# Reading a minibinder's interface with a purine NTP pyrophosphatase

The starting design is a helical minibinder of 84 residues, which rests its first and third helices and an N-terminal loop against non-canonical purine NTP pyrophosphatase.

Target: MKILYGTGNIAKINSMKNMLRNLEIEIISLNDVNLKVEKIYENGNSPLENAKIKAFAYYKVWGKPVFSCDSALYIDRMDFYHQPGVHVRRINGGELNDEEMIKYYTELASKAGGEVKAKYKNAICLILDEKKVFEYDGNDIAEEFIITSEPHKKRKRGFPLDSISKDIKTGKYYMDLSYYTESQKNMINGFRDFFIRSLVL

Starting design: GPMAPYFNFDRHLRLLEFVRKRIHKYFREGIITRREKRKLLHYVREIRKATLRAKRAGEKEINPDDISKFFQKLLKLFREIRER

The two are predicted to dock like this:
């Protein structure tokens, strides 16, 4: 079954293709179908609102099965007003590039004693047709990790925070891993379950 | 490959039970025919057998050929039912 992933981020598309690899779901991109979509204004206050805004905007142009995702970042022991939330890259009205993101979040970790627990709360909206819309933001598609004040030397294009992320269980940098963390495995299973449940309804 | 998805066997078996219950519900509601119910339950059983065989063998991952074939058939038939 072909489903459009409504995003311009090729790294996210490749990641989702890997997560859904053996489900016989063909993830297609905007480039695969030459779909031109105007900039989407993501003015939601939650990752689920933003996922819905994106999915409906892409569906309006595409008219066929499409999904979109969104993420919010939450940092342990940080008060509500200082949480990144849905504004992971949008700090003080500006959009941070990858190195600016690394600098900002390492400084946060430094203020918290060098390491701090963090969580991506992820959301997904799948539109099969006008009457079949599925939304999900459960904890089994969240990702938990450690942000460290000491960046790894390596960089991963499209995933700037991976260079400052560690596995909670082992304390290893994400950049040194050749396998999924336990939290990532749970997240992958959660996304897979969402697609299977939605496609059998 | 080294990035192959993790398959939690017990979680996968619970998902198959959810699908099985949905098939019976759709038959009771008249959404699917008896023939369609038999086909869908056959696909679920074959996926379950492959999952349990891999788990008993201590394999690190489920054989994608055995599972992907029947999942593709399962999802295709559900799509056809949905579109009528």
């Amino acid at each position: 079954m072909k489903i459009l992933y409504g995003t311009g981020n090729i790294a996210k598309i490749n990641s989702m293709k890997n997560m859904l690899r053996n489900l016989e779901i063909e993830i297609i991109s905007l480039n695969d179908v030459n779909l031109k979509v105007e900039k989407i204004y993501e003015n939601g206050n939650s990752p689920l609102e933003n996922a819905k805004i994106k999915a409906f905007a892409y569906y309006k142009v595409w008219g066929k099965p499409v999904f979109s995702c969104d993420s919010a970042l939450y940092i342990d022991r940080m008060d509500f007003y200082h949480q990144p939330g849905v504004h992971v890259r949008r700090i003080n009205g500006g959009e941070l590039n990858d190195e600016e993101m690394i600098k900002y979040y390492t400084e946060l970790a430094s203020k918290a004693g060098g390491e701090v627990k963090a969580k991506y709360k992820n959301a997904i909206c799948l539109i099969l047709d006008e009457k079949k819309v599925f939304e999900y933001d459960g904890n089994d598609i969240a990702e938990e990790f450690i942000i460290t004040s000491e960046p790894h030397k390596k960089r991963k294009r499209g995933f700037p925070l991976d260079s400052i992320s560690k596995d909670i269980k082992t304390g290893k940098y994400y950049m040194d891993l050749s396998y999924y963390t336990e939290s990532q495995k749970n997240m992958i299973n959660g996304f897979r379950d969402f697609f299977i449940r939605s496609l059998v309804l | 490959g080294p990035m192959a998805p993790y398959f939690n066997f017990d979680r996968h078996l619970r998902l198959l039970e959810f699908v099985r219950k949905r098939i019976h519900k759709y038959f009771r509601e008249g959404i699917i025919t008896r023939r369609e119910k038999r086909k869908l339950l056959h696909y679920v059983r074959e996926i379950r057998k492959a999952t349990l065989r891999a788990k008993r063998a201590g394999e690190k991952e489920i054989n994608p050929d055995d599972i992907s074939k029947f999942f593709q058939k399962l999802l295709k038939l559900f799509r056809e039912i949905r579109e009528r």

The binder's Leu15, Phe71, Leu75 and Phe78 cover a hydrophobic patch formed by target Ile196, Leu199 and Val200. Nearby, binder Arg11 forms salt bridges with target Asp140 and Asp193.

All structures and outcomes here are computed predictions, not laboratory measurements. Each variant is built on and compared with the template, the best design so far. Residues belong to the binder unless marked as the target's.

## Tyrosine in place of Phe18

Q: Phe18, in helix 1, lies against target Arg197. Does adding a hydroxyl matter?

A: Predicted affinity is essentially unchanged, and the template stays. Tyrosine meets the same arginine, so either ring seems to serve.

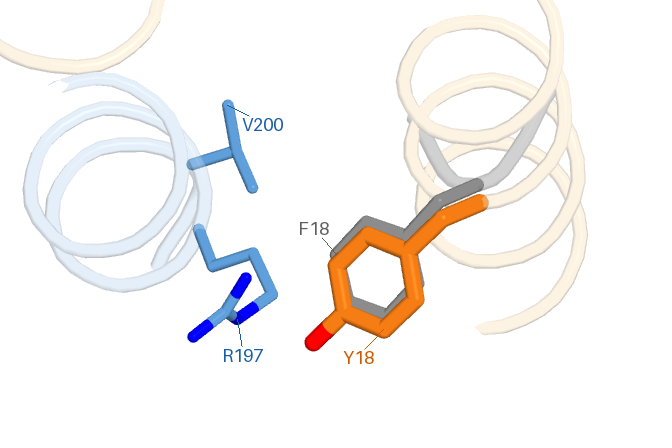
Tyrosine (orange) in place of Phe18 (gray), with target Arg197 and Val200 (blue). These views use one predicted model apiece and draw its polar contacts as dashes; some don't hold up in repeat predictions, and the text doesn't count them.

## Alanine in place of Pro64, proline in place of Phe71

Q: In helix 3, Pro64 touches target Asn22 and Phe71 touches target Ile196. What follows when both change?

A: The variant is less likely to bind, by the model, and is dropped. No reliable placement emerges; a proline within the helix may distort it.

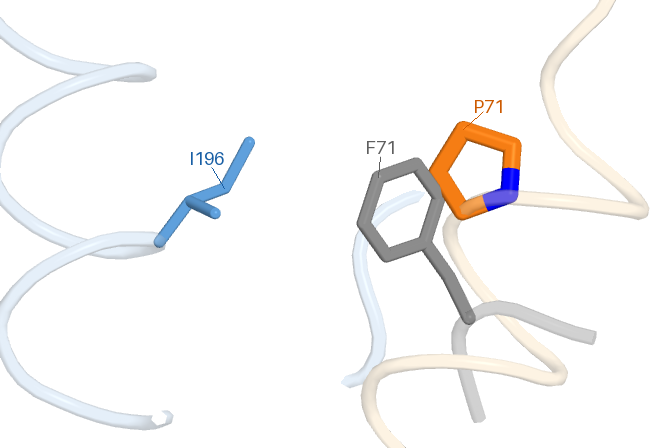
Proline in place of Phe71, with target Ile196.

## Tyrosine in place of Leu15, methionine in place of Leu75

Q: These leucines, in helices 1 and 3, meet target Ile196 and Leu199 respectively. How do longer side chains fare?

A: Predicted affinity is much lower, so both leucines stay. The binder's position is uncertain. Tyrosine might crowd the patch, but neither substitution is tested alone.

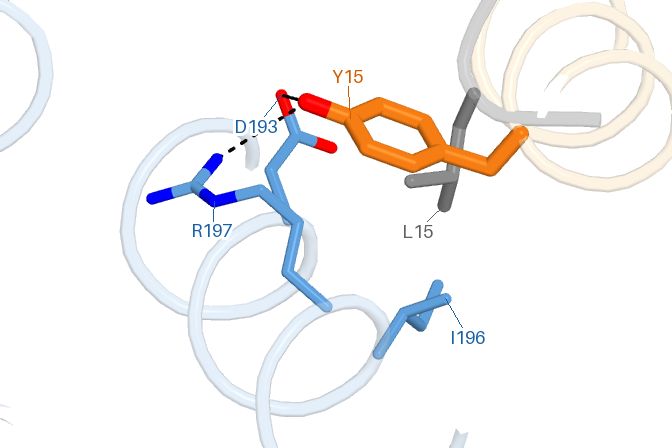
Tyrosine in place of Leu15, with target Asp193, Ile196 and Arg197.

## Tyrosine in place of Arg11, serine in place of Pro64, tyrosine in place of Phe78

Q: Arg11 pairs with the target's aspartates, while Pro64 and Phe78 touch target Asn22 and Val200. What do three hydroxyl-bearing replacements do?

A: By the model, binding is far less likely, and the template stands. The complex is poorly defined, with the missing positive charge one plausible cause.

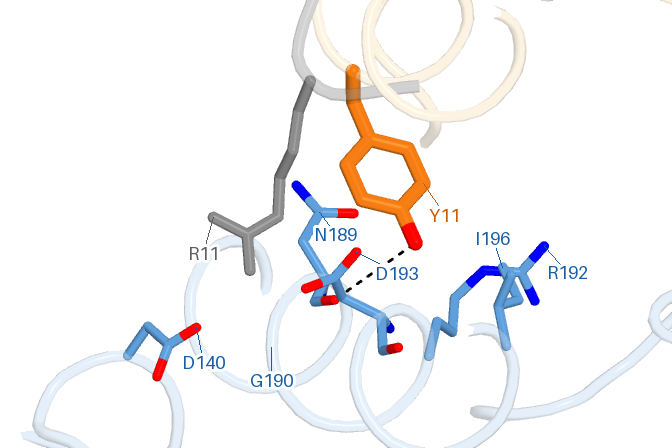
Tyrosine in place of Arg11, with target Asp140, Asn189 and Asp193.

## Methionine in place of Arg11, tyrosine in place of Val19

Q: Along helix 1 from the salt-bridging Arg11, Val19 grazes target Ile196 and Val200. What if one turns nonpolar and the other grows?

A: Predicted affinity falls steeply, and neither substitution is kept. No dependable arrangement appears. Methionine cannot form salt bridges, though tyrosine's bulk could also hurt.

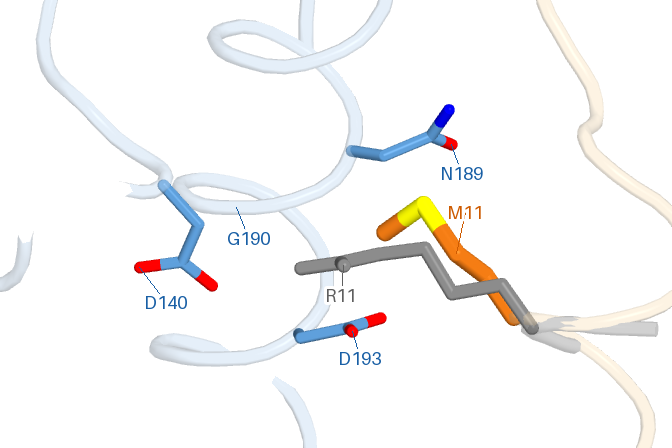
Methionine in place of Arg11, overlaid on the template's pose, with target Asp140 and Asp193.

## Glutamine in place of Tyr6, glutamate in place of Phe18

Q: The loop's Tyr6 rests on target Lys185, and Phe18 on target Arg197. Do these basic partners prefer polar neighbours?

A: This variant is much less likely to bind, by the model, and is set aside. Its contacts are uncertain, but the rings may have offered useful packing against those long side chains.

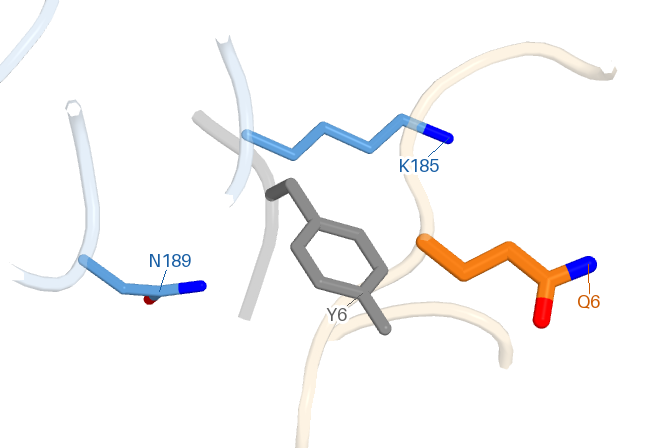
Glutamine in place of Tyr6, overlaid on the template's pose, with target Lys185 and Asn189.

## Asparagine in place of Gly1, lysine in place of both Leu15 and Arg22

Q: Gly1 has no stable partner, while Leu15 and Arg22 in helix 1 touch target Ile196 and Leu201. What happens?

A: Predicted affinity is far lower, and the template holds. The binder finds no clear seat, perhaps because lysine brings charge onto the hydrophobic patch.

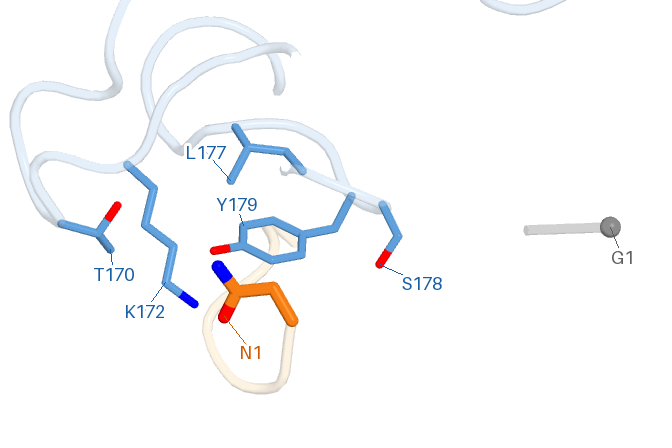
Asparagine in place of Gly1, overlaid on the template's pose, with target Leu177, Ser178 and Tyr179.

## Tyrosine in place of Phe7

Q: The loop's Phe7 leans on target Arg192. What does a hydroxyl do here?

A: Binding is about as likely, by the model, so Phe7 stays. Tyrosine keeps the contact and adds a hydrogen bond to that arginine, which may merely replace bonds to water.

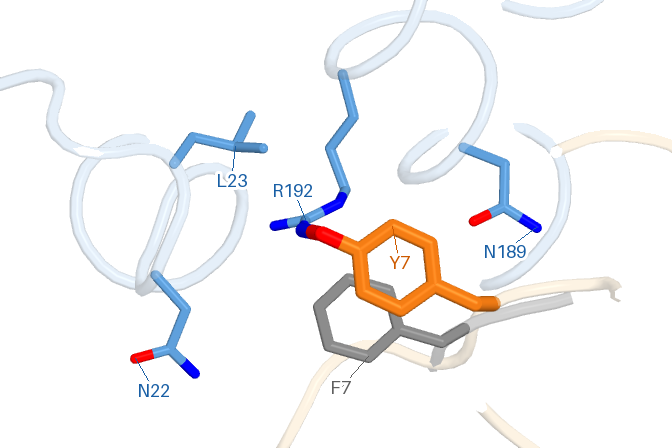
Tyrosine in place of Phe7, with target Asn189 and Arg192.

## Aspartate in place of Phe7, isoleucine in place of Phe78

Q: These rings touch target Arg192 and Val200 respectively. Do an acid and a branched hydrocarbon suit those partners?

A: Predicted affinity is lower, and the pair is discarded. No trustworthy complex results; lost packing at either site could be responsible.

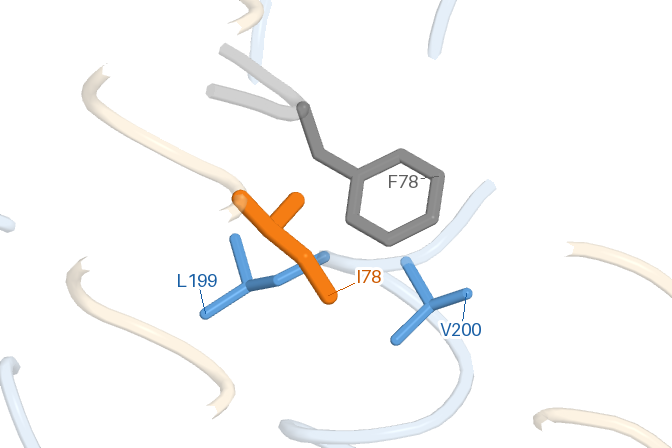
Isoleucine in place of Phe78, with target Leu199 and Val200.

## Lysine in place of Tyr26, isoleucine in place of Arg79

Q: Tyr26 in helix 1 skims target Val200 and Leu201, and Arg79 in helix 3 just reaches target Met1. Do such marginal positions matter?

A: Predicted affinity is much higher, and this variant becomes the template. Lys26 hydrogen-bonds to the backbone of target Leu201, and Ile79 settles against target Met1. Phe18 gains target Val200 and Leu201, and Leu75 gains target Leu23. Broader hydrophobic contact probably helps, though the credit cannot be divided.

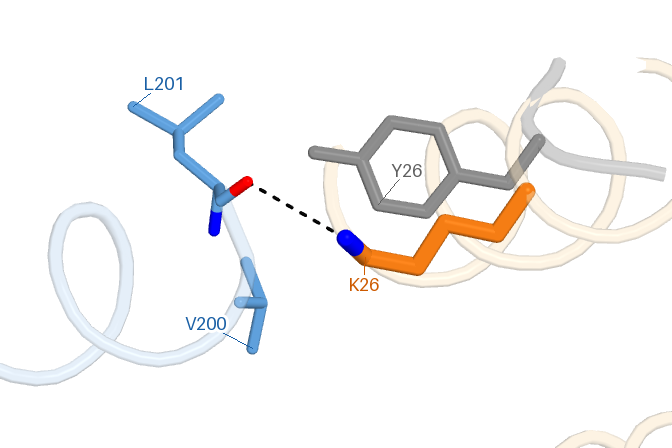
Lysine in place of Tyr26, with target Val200 and Leu201.

## Glutamine in place of Arg22

Q: Arg22 lies against target Leu201. How does a shorter, neutral side chain compare?

A: The variant is more likely to bind, by the model, and is carried forward. Gln22 rests on target Val200, whose backbone now accepts a hydrogen bond from Lys26. Glutamine may give that lysine more room and less repulsion.

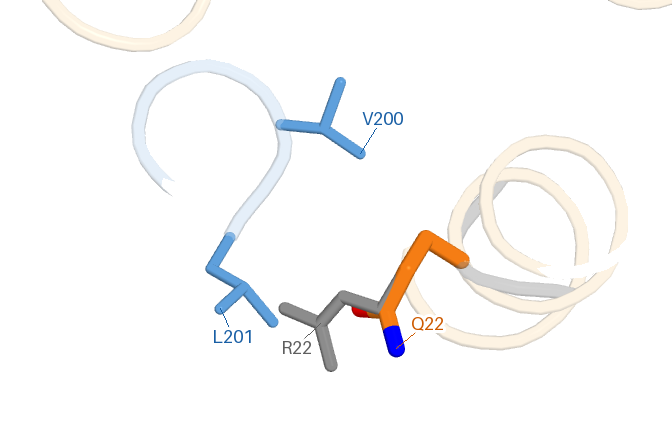
Glutamine in place of Arg22, with target Val200 and Leu201.

## Leucine in place of Phe7, methionine in place of Phe71

Q: Phe7 now only brushes target Asn189 and Arg192, while Phe71 meets target Ile196. What if both rings go?

A: Predicted affinity rises, giving a new template. Leu7 contacts target Arg192 and Met71 target Leu23. Pro2 and Met3 engage target Asn18, and Met3 also reaches target Tyr180. Either replacement may allow a closer fit.

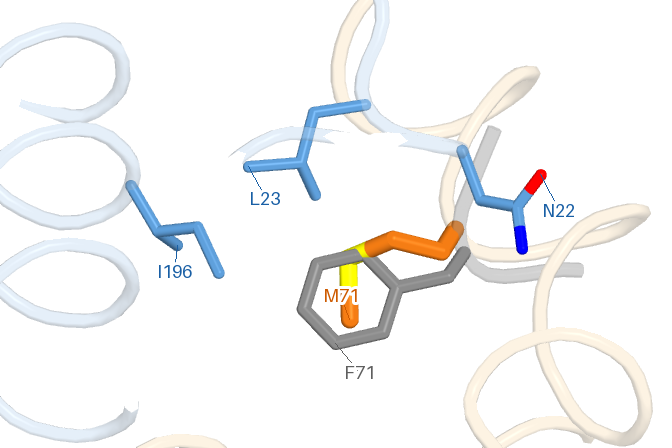
Methionine in place of Phe71, with target Asn22, Leu23 and Ile196.

## Valine in place of Pro5, alanine in place of Pro64, leucine in place of Gln72

Q: The loop's Pro5 touches target Met19 and Arg21. In helix 3, Pro64 grazes target Asn22 and Arg192, and Gln72 meets target Asn22 and Glu24. How does this trio fare?

A: By the model, binding is more likely, and all three join the template. Val5 shifts to target Arg192, Leu72 adds target Leu23, and Ala64 remains peripheral. Met3 gains a backbone hydrogen bond to target Arg21, while Lys26 loses its bond to target Leu201. Added nonpolar packing plausibly outweighs the loss.

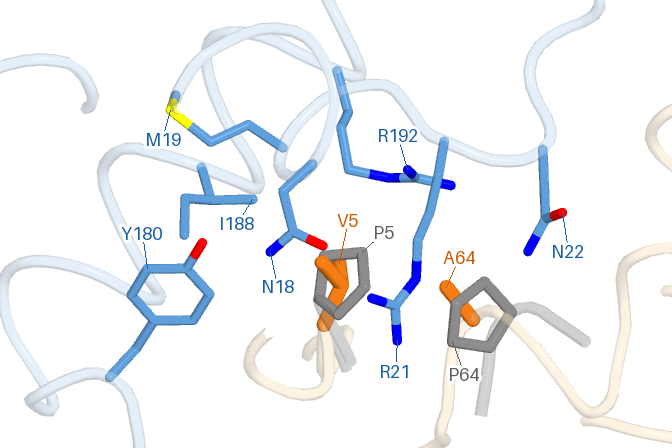
Valine in place of Pro5 and alanine in place of Pro64, with target Arg21, Asn22 and Arg192.

## Alanine in place of Phe78

Q: Phe78 sits against target Val200. What if only a methyl group remains?

A: Predicted affinity hardly moves, and the template keeps Phe78. Alanine still reaches that valine, and contacts elsewhere are both gained and lost. The ring appears dispensable here.

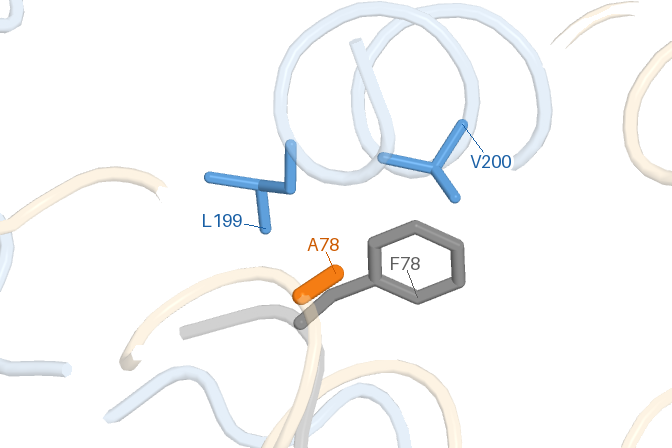
Alanine in place of Phe78, with target Leu199 and Val200.

## Serine in place of Leu7

Q: Leu7 contacts target Arg192. Does a small polar residue suit that site?

A: This variant is less likely to bind, by the model, so leucine stays. Serine has no lasting contact, and Met3 loses its backbone hydrogen bonds to target Asn18 and Arg21. Leucine probably helps anchor the loop.

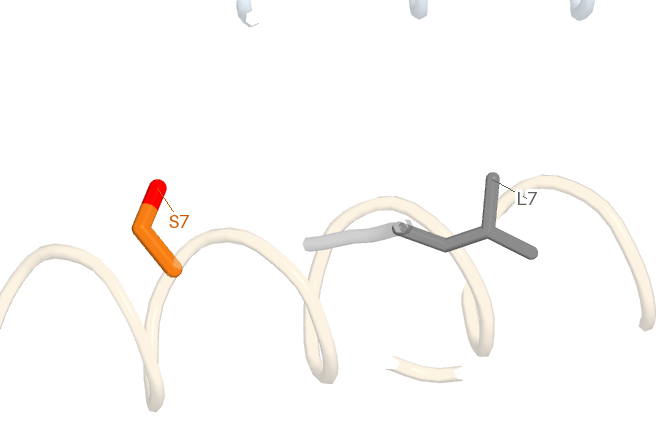
Serine in place of Leu7, with the old binder overlaid on the new pose.

## Phenylalanine in place of Gln22, tyrosine in place of Leu75

Q: Gln22 touches target Val200, and Leu75 touches target Leu23 and Ile196. What do two rings bring?

A: Predicted affinity is far lower, and the template is retained. Yet Phe22 adds target Leu201, while Tyr75 spreads to target Glu24, Ile25 and Leu199 and hydrogen-bonds to the backbone of target Phe195. Phe18, Val19 and Lys26 lose contacts, suggesting a displaced helix 1, but the contacts do not fully explain so large a fall.

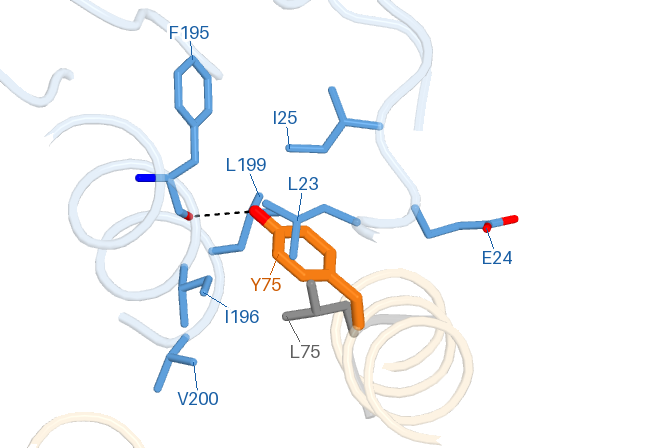
Tyrosine in place of Leu75, with target Leu23, Phe195 and Ile196.

## What this target wants

The best design is the template that received Val5, Ala64 and Leu72, on top of Leu7, Gln22, Lys26, Met71 and Ile79. Its predicted affinity is far higher than the starting design's.

Final design: GPMAVYLNFDRHLRLLEFVRKQIHKKFREGIITRREKRKLLHYVREIRKATLRAKRAGEKEINADDISKFMLKLLKLFIEIRER

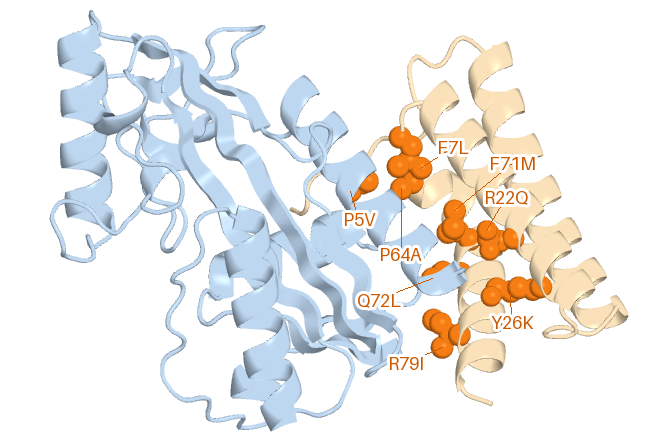
The final complex, with the target pale blue, the binder pale orange and side chains that differ from the start as orange spheres.

The predictions favor aliphatic side chains at binder positions 15, 19 and 75, and a ring at 18, around target Ile196 to Leu201. They also favor nonpolar residues at 71, 72 and 79 near target Met1, Leu23 and Glu24, arginine at 11 facing the target's aspartates, and lysine at 26 by its C-terminal backbone. These preferences rest mostly on combined substitutions. Single substitutions support glutamine over arginine at 22 and leucine over serine at 7, while position 78 tolerates alanine.

The same predictions argue against proline at 71, charge on the hydrophobic patch, and extra bulk at 15, 19 or 75, even where that bulk brings new contacts.